# Designing a minibinder for a DUF2218 domain-containing protein

The target is a DUF2218 domain-containing protein from Caulobacterales.

Target sequence: MQSHAHLNTDKAARYMTQLAKHWSHKFEVTFDDVSTLIPLPLGTCSMMAEPDGLDVTIEAVDLEGLARLEDVVAEHLLRFAFREPVKRLAWTRAWEAGRIDPPALRINGAAASAR

Starting binder sequence: SEDPEELYRRTIRLLREGRPMAAQRVYERFVRAVRRRGLREFEGGERRLTRLFSRALQRLLDDDDNQ

This is the structural model for those sequences.
């Protein structure tokens, strides 16, 4: 089960890296300057930093775990982003609108945005 | 081994040892085994494990976020 949110900011890489470093000694976090993968109890959080914002994806084994991780990740991410006007993340789950997006089609997103 | 009872017991043991990430890997195998076979006798066990993992996560976060 997957959920996705986008934080509009020009400081996406900064917030992503702050969270990655904050959790590095508790979890087996891997990250570079554009992406982060955080294995967690209940599932996994991945992030992709873009110039216009931070894309956050959560995967969990069930709905209860997914909801818990949505709350945990949003709470911690928004603490670092306290200067942003956004006070909550809007989560979109994979089954929303009856669609299933293949994960491979979402990597980078570059193929669809080029005209 | 894909025995759901063994996977459940291993998950609990790893959580008690303070190894929640290793426990998570075994738990994912447990969930997969239960769902693949449609084993309804483990539905209560699956929910209990989700609660235990939520508590383990909260304890780890409290240690980091204390004060």
């Amino acid at each position: 089960m997957q959920s996705h949110a986008h934080l509009n900011t020009d400081k996406a890489a900064r917030y992503m890296t702050q969270l990655a470093k904050h959790w590095s000694h508790k979890f087996e976090v891997t990250f570079d300057d554009v992406s982060t993968l955080i294995p967690l109890p209940l599932g996994t959080c991945s992030m992709m930093a873009e110039p216009d914002g931070l894309d956050v994806t959560i995967e969990a084994v069930d709905l209860e775990g997914l909801a818990r991780l949505e709350d945990v990740v949003a709470e911690h991410l928004l603490r670092f982003a306290f200067r942003e006007p956004v006070k909550r993340l809007a989560w979109t789950r994979a089954w929303e609108a009856g669609r299933i997006d293949p994960p491979a089609l979402r990597i980078n997103g570059a193929a669809a945005s080029a005209r | 081994s894909e025995d759901p009872e063994e996977l459940y017991r291993r998950t609990i043991r790893l959580l008690r040892e303070g190894r929640p990430m290793a426990a998570q890997r075994v738990y994912e195998r447990f969930v997969r085994a239960v769902r693949r076979r449609g084993l309804r006798e483990f539905e209560g066990g699956e929910r209990r494990l989700t609660r235990l993992f939520s508590r383990a996560l909260q304890r780890l976060l409290d240690d980091d976020d204390n004060q």

All structures and effects on binding here are computed predictions, untested by experiment.

## 1. Variant Q24F

Q: How would you evaluate the effect of Q24F on affinity for the target?

A: No discernible effect is predicted. Gln24, on the binder's second helix, rests against target Pro41 and Leu42 and hydrogen-bonds to the Leu42 backbone. Phenylalanine loses that bond but keeps the packing and extends it to target Gly43, which may compensate. The starting design remains the template, the best design so far, on which each new variant is built.

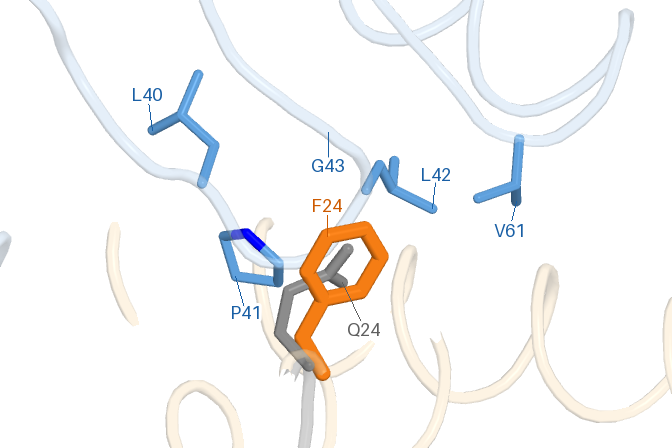
Q24F near target Pro41, Leu42 and Gly43, with the old side chain gray, the new one orange and target residues blue. These views use one predicted model apiece and draw its polar contacts as dashes; the description keeps to bonds found in a majority of the models.

## 2. Variant L57H

Q: What's L57H likely to do to binding?

A: It is predicted to diminish binding greatly. Leu57, on the binder's third helix, lies against target Pro41. With histidine, the binder cannot be placed reliably on the target. A polar ring is probably a poor substitute for leucine against proline's nonpolar surface, and the template keeps Leu57.

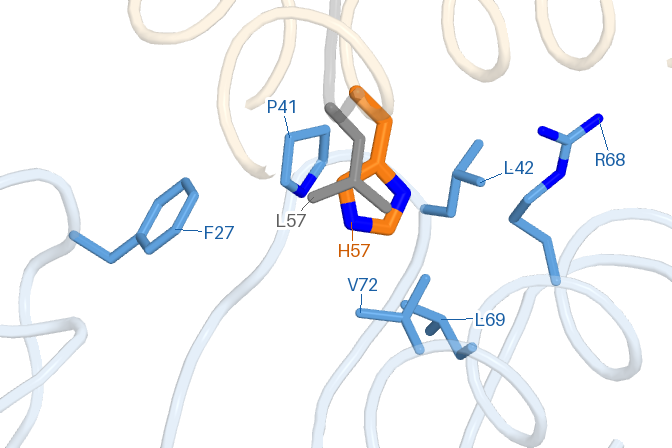
L57H with target Pro41, Leu42 and Val72.

## 3. Variant Q24D

Q: Does Q24D improve binding to the target?

A: No, it makes predicted binding much worse. The binder's Gln24 reaches the backbone of target Leu42, while the aspartate variant has no dependable pose. Aspartate is shorter and its charged side chain cannot donate a hydrogen bond, so it may leave an unpaired charge beside nonpolar residues. Gln24 stays.

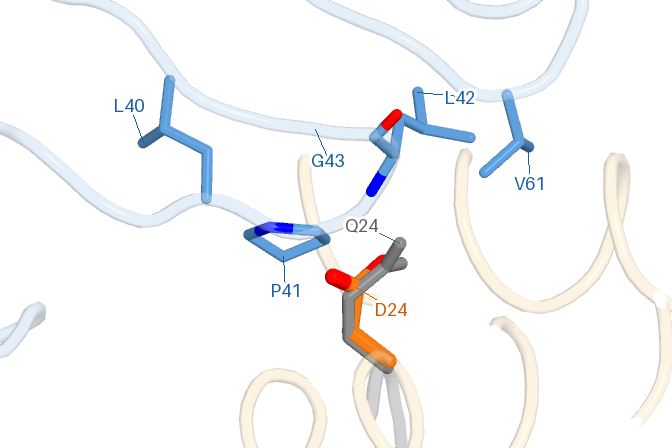
Q24D laid onto the template's pose, beside target Pro41, Leu42 and Gly43.

## 4. Variant M21W

Q: Is it correct to say that the M21W variant outperforms the template?

A: Incorrect; it is predicted to underperform. Met21, on the binder's second helix, lies along target Pro39, Leu40 and Pro41. With tryptophan, the binder's placement becomes uncertain. Both side chains are hydrophobic, so the trouble may be shape: a broad, rigid ring cannot follow the surface as methionine does. The template is unchanged.

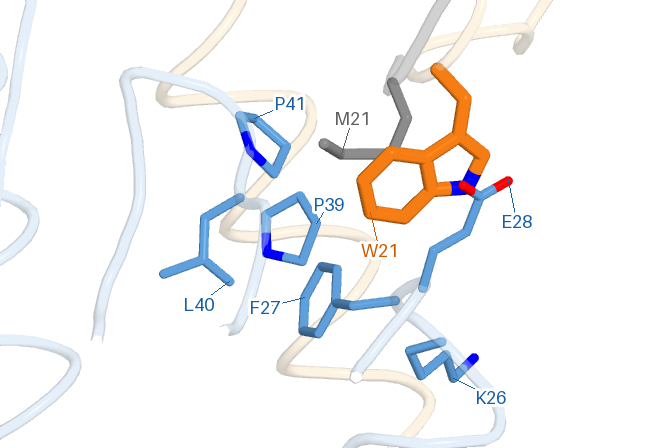
M21W with target Pro39, Leu40 and Pro41.

## 5. Variant M21Q

Q: Is M21Q likely to make the binder stickier toward the target?

A: No, it is expected to be far less sticky. The fit of binder Met21 against target Pro39, Leu40 and Pro41 gives way to an unsettled complex. Glutamine resembles methionine in length and flexibility but ends in a polar amide, suggesting that this patch needs nonpolar character as well as a suitable shape. Met21 is retained.

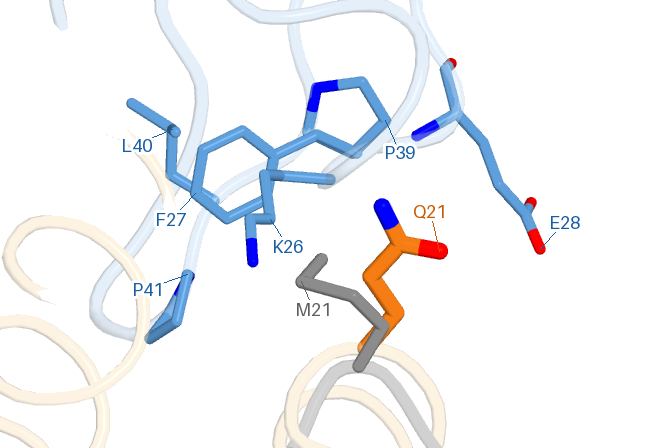
M21Q laid onto the template's pose, beside target Pro39, Leu40 and Pro41.

## 6. Variant L61F

Q: What effect does L61F have on affinity?

A: Predicted affinity decreases sharply. Leu61, on the binder's third helix, nestles among target Trp23, Val72 and His76. The phenylalanine variant yields no trustworthy arrangement to inspect, but its larger, flat ring plausibly overfills a space that suits leucine. The mutation is dropped.

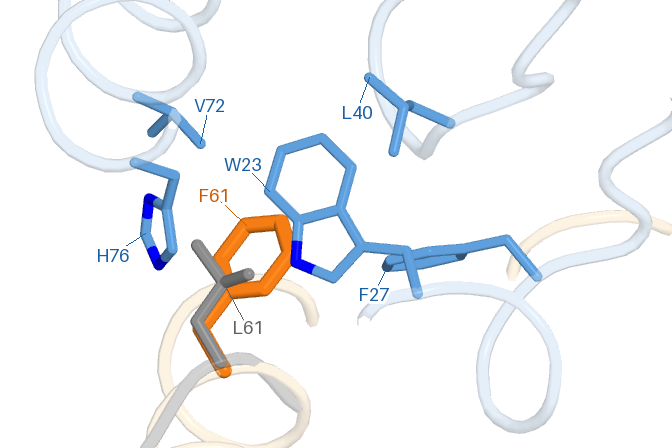
L61F laid onto the template's pose, among target Trp23, Val72 and His76.

## 7. Variant P20T

Q: What's P20T likely to do to binding?

A: It is predicted to enhance binding greatly. Pro20, on the binder's second helix, only grazes target Pro41, whereas threonine settles against it. The small, branched side chain may fill a gap, and removing proline's backbone constraint may also let the helix adjust. This variant becomes the template.

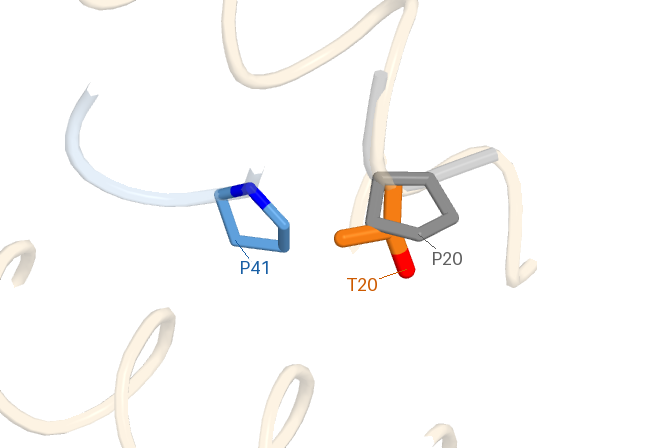
P20T beside target Pro41.

## 8. Variant R51M

Q: Does R51M improve binding to the target?

A: No, it is predicted to be roughly neutral. Arg51, on the binder's third helix, just brushes target Glu64, and methionine makes no consistent contact. Opposite charges can attract, but this pair seems to contribute little in the present template, which keeps Arg51.

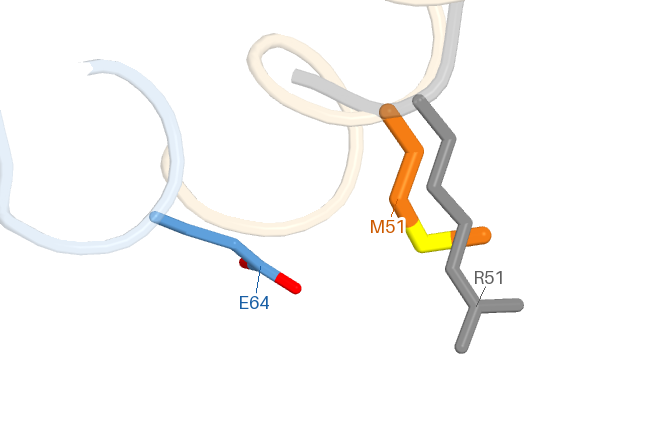
R51M beside target Glu64.

## 9. Variant T20M

Q: Is it correct to say that the T20M variant binds better than the template?

A: Incorrect; it is predicted to bind far worse. The binder's Thr20 sits against target Pro41, while methionine leaves the binder without a well-defined position. Since threonine fares better here than either proline or methionine, the site may need close contact yet lack room for a long side chain. Thr20 stays.

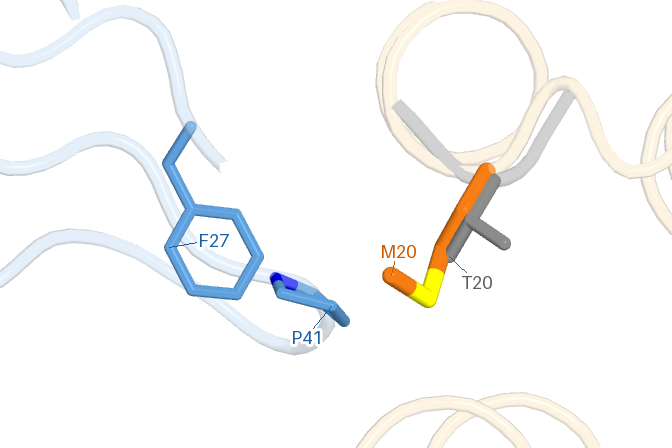
T20M with target Phe27 and Pro41.

## 10. Variant Q24L

Q: Is Q24L likely to make the binder stickier?

A: No, the prediction is a much less sticky binder. Leucine still touches target Leu42, but loses glutamine's hydrogen bond to that backbone and its contact with target Pro41.

Elsewhere, binder Tyr27 gains a hydrogen bond to target Asp62 and binder Glu28 meets target Val61, while binder Met21 loses a contact it has with target Phe27 in this template. The gains apparently cannot cover the losses, and Gln24 remains.

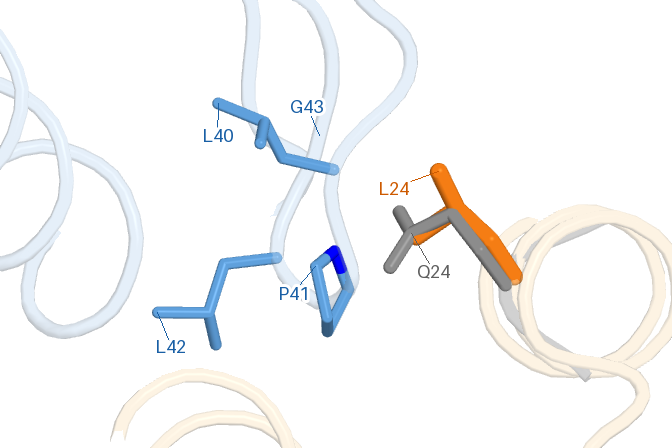
Q24L near target Pro41 and Leu42, with the old binder laid onto the new pose.

## 11. Variant F53L

Q: How would you evaluate the effect of F53L on affinity?

A: Predicted affinity increases. In this template Phe53, on the binder's third helix, leans on target Leu42, and leucine does the same. Farther along the helix, binder Asp65 gains a hydrogen bond to target His76. The smaller hydrophobic side chain may let the helix seat better, although the local contact alone does not explain the gain. F53L joins P20T in the template.

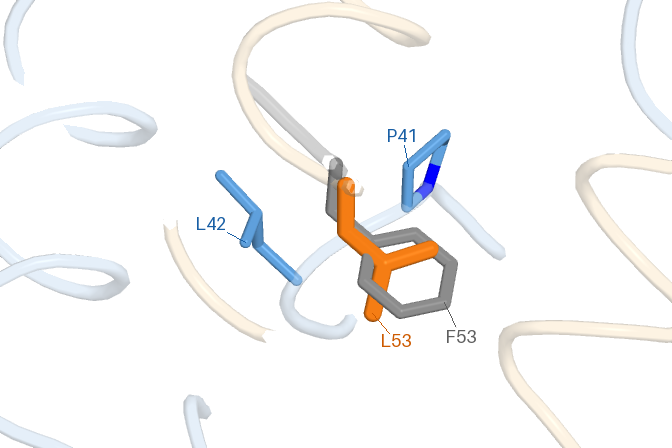
F53L with target Pro41 and Leu42.

## 12. Variant Q24F

Q: What's Q24F likely to do to binding on the current template?

A: It is predicted to diminish binding greatly. As in variant 1, phenylalanine covers target Pro41, Leu42 and Gly43 and gives up glutamine's hydrogen bond to the Leu42 backbone. That exchange is neutral in the starting design, and these contacts do not explain the difference. Perhaps a binder carrying P20T and F53L has less freedom to accommodate the ring, though neither mutation can be singled out. Gln24 is kept.

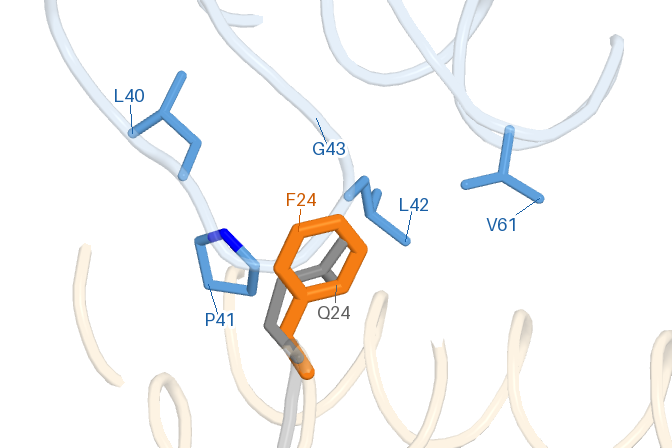
Q24F with target Pro41, Leu42 and Gly43.

## 13. Variant Q58L

Q: Does Q58L improve binding to the target?

A: No, it makes computed binding much worse. Gln58, on the binder's third helix, hydrogen-bonds to target Arg68, and the leucine variant finds no convincing bound position. An amide oxygen can accept a hydrogen bond from arginine, whereas leucine's side chain cannot, so the mutation probably removes an important polar anchor. Gln58 stays.

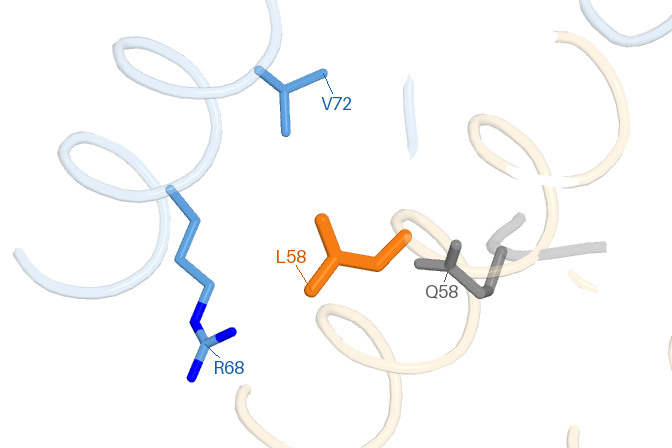
Q58L with target Arg68 and Val72.

## 14. Variant L60E

Q: Is it correct to say that the L60E variant outperforms the template?

A: Incorrect; predicted performance is on par. Leu60, on the binder's third helix, rests on target Phe27. Glutamate instead forms a salt bridge with neighboring target Lys26. A nonpolar contact seems to be traded for a charge pair of similar value, and the template keeps Leu60.

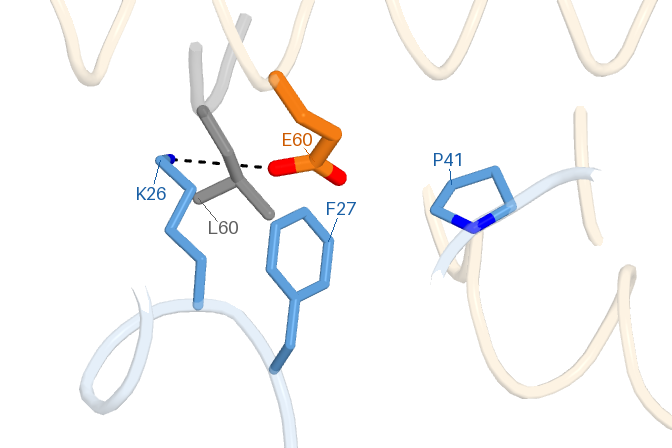
L60E with target Lys26 and Phe27.

## 15. Variant D65E

Q: Is D65E likely to make the binder stickier toward the target?

A: No, binding is expected to be about the same. Asp65, near the end of the binder's third helix, hydrogen-bonds to target His76 and forms a salt bridge with target Arg79. The longer glutamate keeps the bridge, loses the hydrogen bond and approaches the like charge of target Glu75. The bridge may therefore be what matters most here. Asp65 remains.

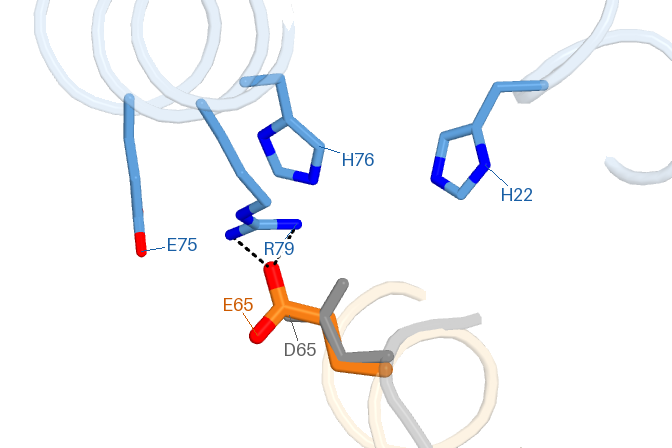
D65E with target Glu75, His76 and Arg79.

## 16. Variant L57E

Q: What effect does L57E have on affinity?

A: Modeled affinity decreases steeply. Binder Leu57 contacts target Pro41, but with glutamate no reliable complex emerges. Burying a carboxylate against a nonpolar surface is costly because it must shed water. Together with L57H, this suggests that the position needs a hydrophobic side chain, and the template is unchanged.

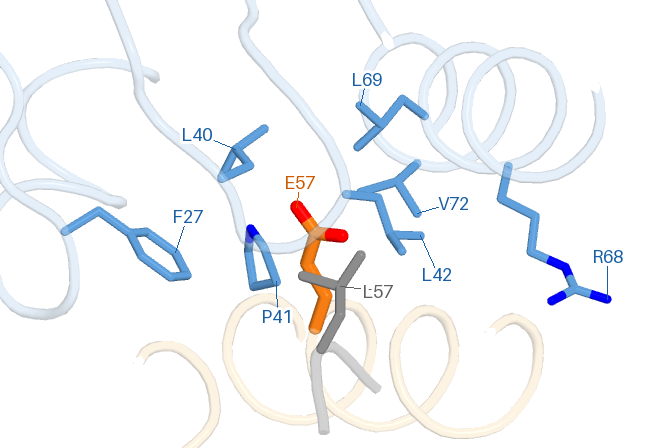
L57E with target Phe27, Pro41, Leu42 and Val72.

## 17. Variant L60Y

Q: What's L60Y likely to do to binding?

A: It is predicted to weaken binding severely. Tyrosine keeps leucine's contact with target Phe27 and adds target Lys26. However, binder Leu61 parts from target His76, and binder Asp65 loses its bonds to target His76 and Arg79. Since glutamate is tolerated here, the ring's bulk is a likelier cause than polarity, perhaps levering the end of the helix away. Leu60 stays.

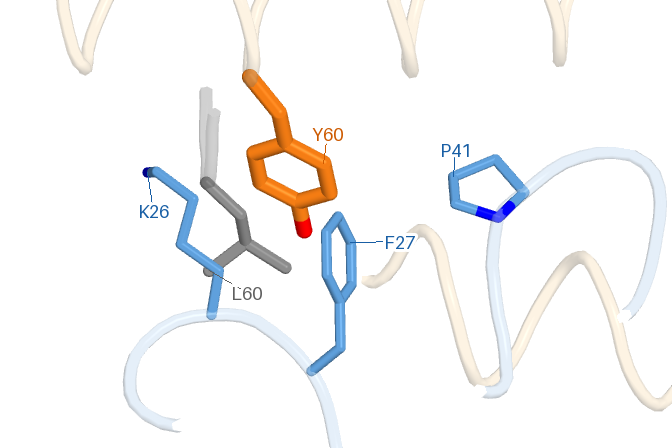
L60Y with target Lys26 and Phe27.

## 18. Variant E46I

Q: Does E46I improve binding to the target?

A: Yes, predicted binding improves. Glu46, on the binder's third helix, has no lasting contact with the target, while isoleucine lies against target Asp62. Binder Glu28 and Arg32 also gain contact with target Val61, and binder Arg35 forms a salt bridge with target Asp62, although binder Met21 loses touch with target Phe27.

Removing a negative charge near the target's aspartate may let this region close up, and isoleucine's own packing may help too. The mutation is carried forward.

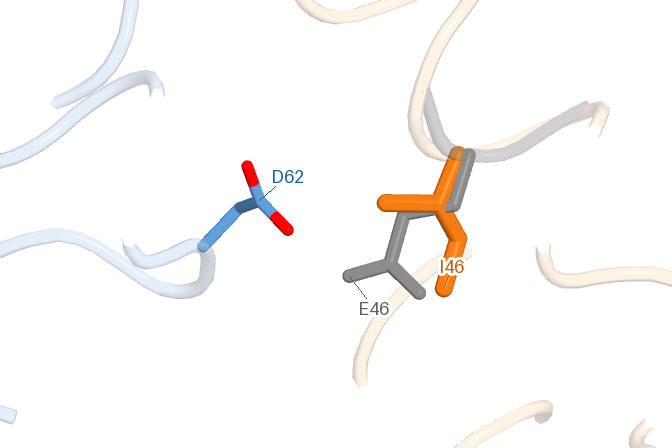
E46I beside target Asp62, with the old binder laid onto the new pose.

## What this target wants from a binder

The best design overall combines P20T, E46I and F53L. It is predicted to bind far better than the starting design, with a confidently modeled interface.

Final binder sequence: SEDPEELYRRTIRLLREGRTMAAQRVYERFVRAVRRRGLREFEGGIRRLTRLLSRALQRLLDDDDNQ

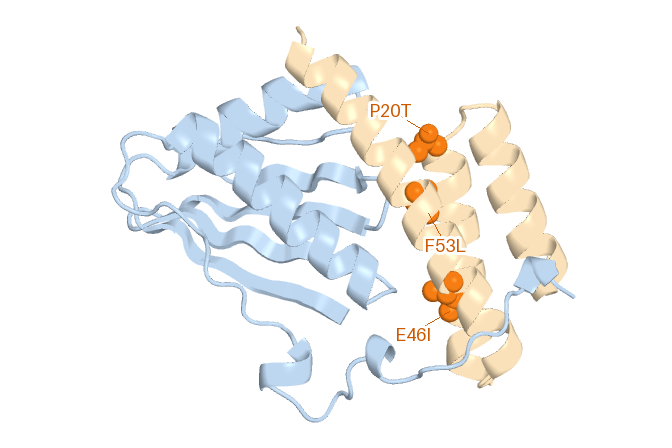
The whole final complex, with the target pale blue, the binder pale orange and side chains that differ from the start as orange spheres.

The predictions favor a close fit around the target's stretch from Pro39 to Leu42. On the binder, that means a compact threonine at 20, a flexible, nonpolar methionine at 21, leucines at 53 and 57, and a glutamine at 24 that hydrogen-bonds to the target backbone. Binder position 61 likewise favors leucine, set among target Trp23, Val72 and His76.

Around this core, the predictions favor matched polar partners: binder Gln58 with target Arg68, an acidic side chain at binder position 65 with target Arg79, and binder Arg35 with target Asp62, where isoleucine at binder position 46 is preferred to glutamate. There is some latitude at binder position 51, which tolerates methionine in variant 8, though Arg51 forms a salt bridge with target Glu64 in the final model. Binder position 60 accepts leucine or glutamate.

The predictions argue against histidine or glutamate at binder position 57, glutamine at 21, and giving up the hydrogen bonds at 24 and 58. They also disfavor extra bulk, whether methionine at 20, tryptophan at 21, tyrosine at 60 or phenylalanine at 61. A larger side chain can touch more of the target locally and still cost contacts farther along the helix.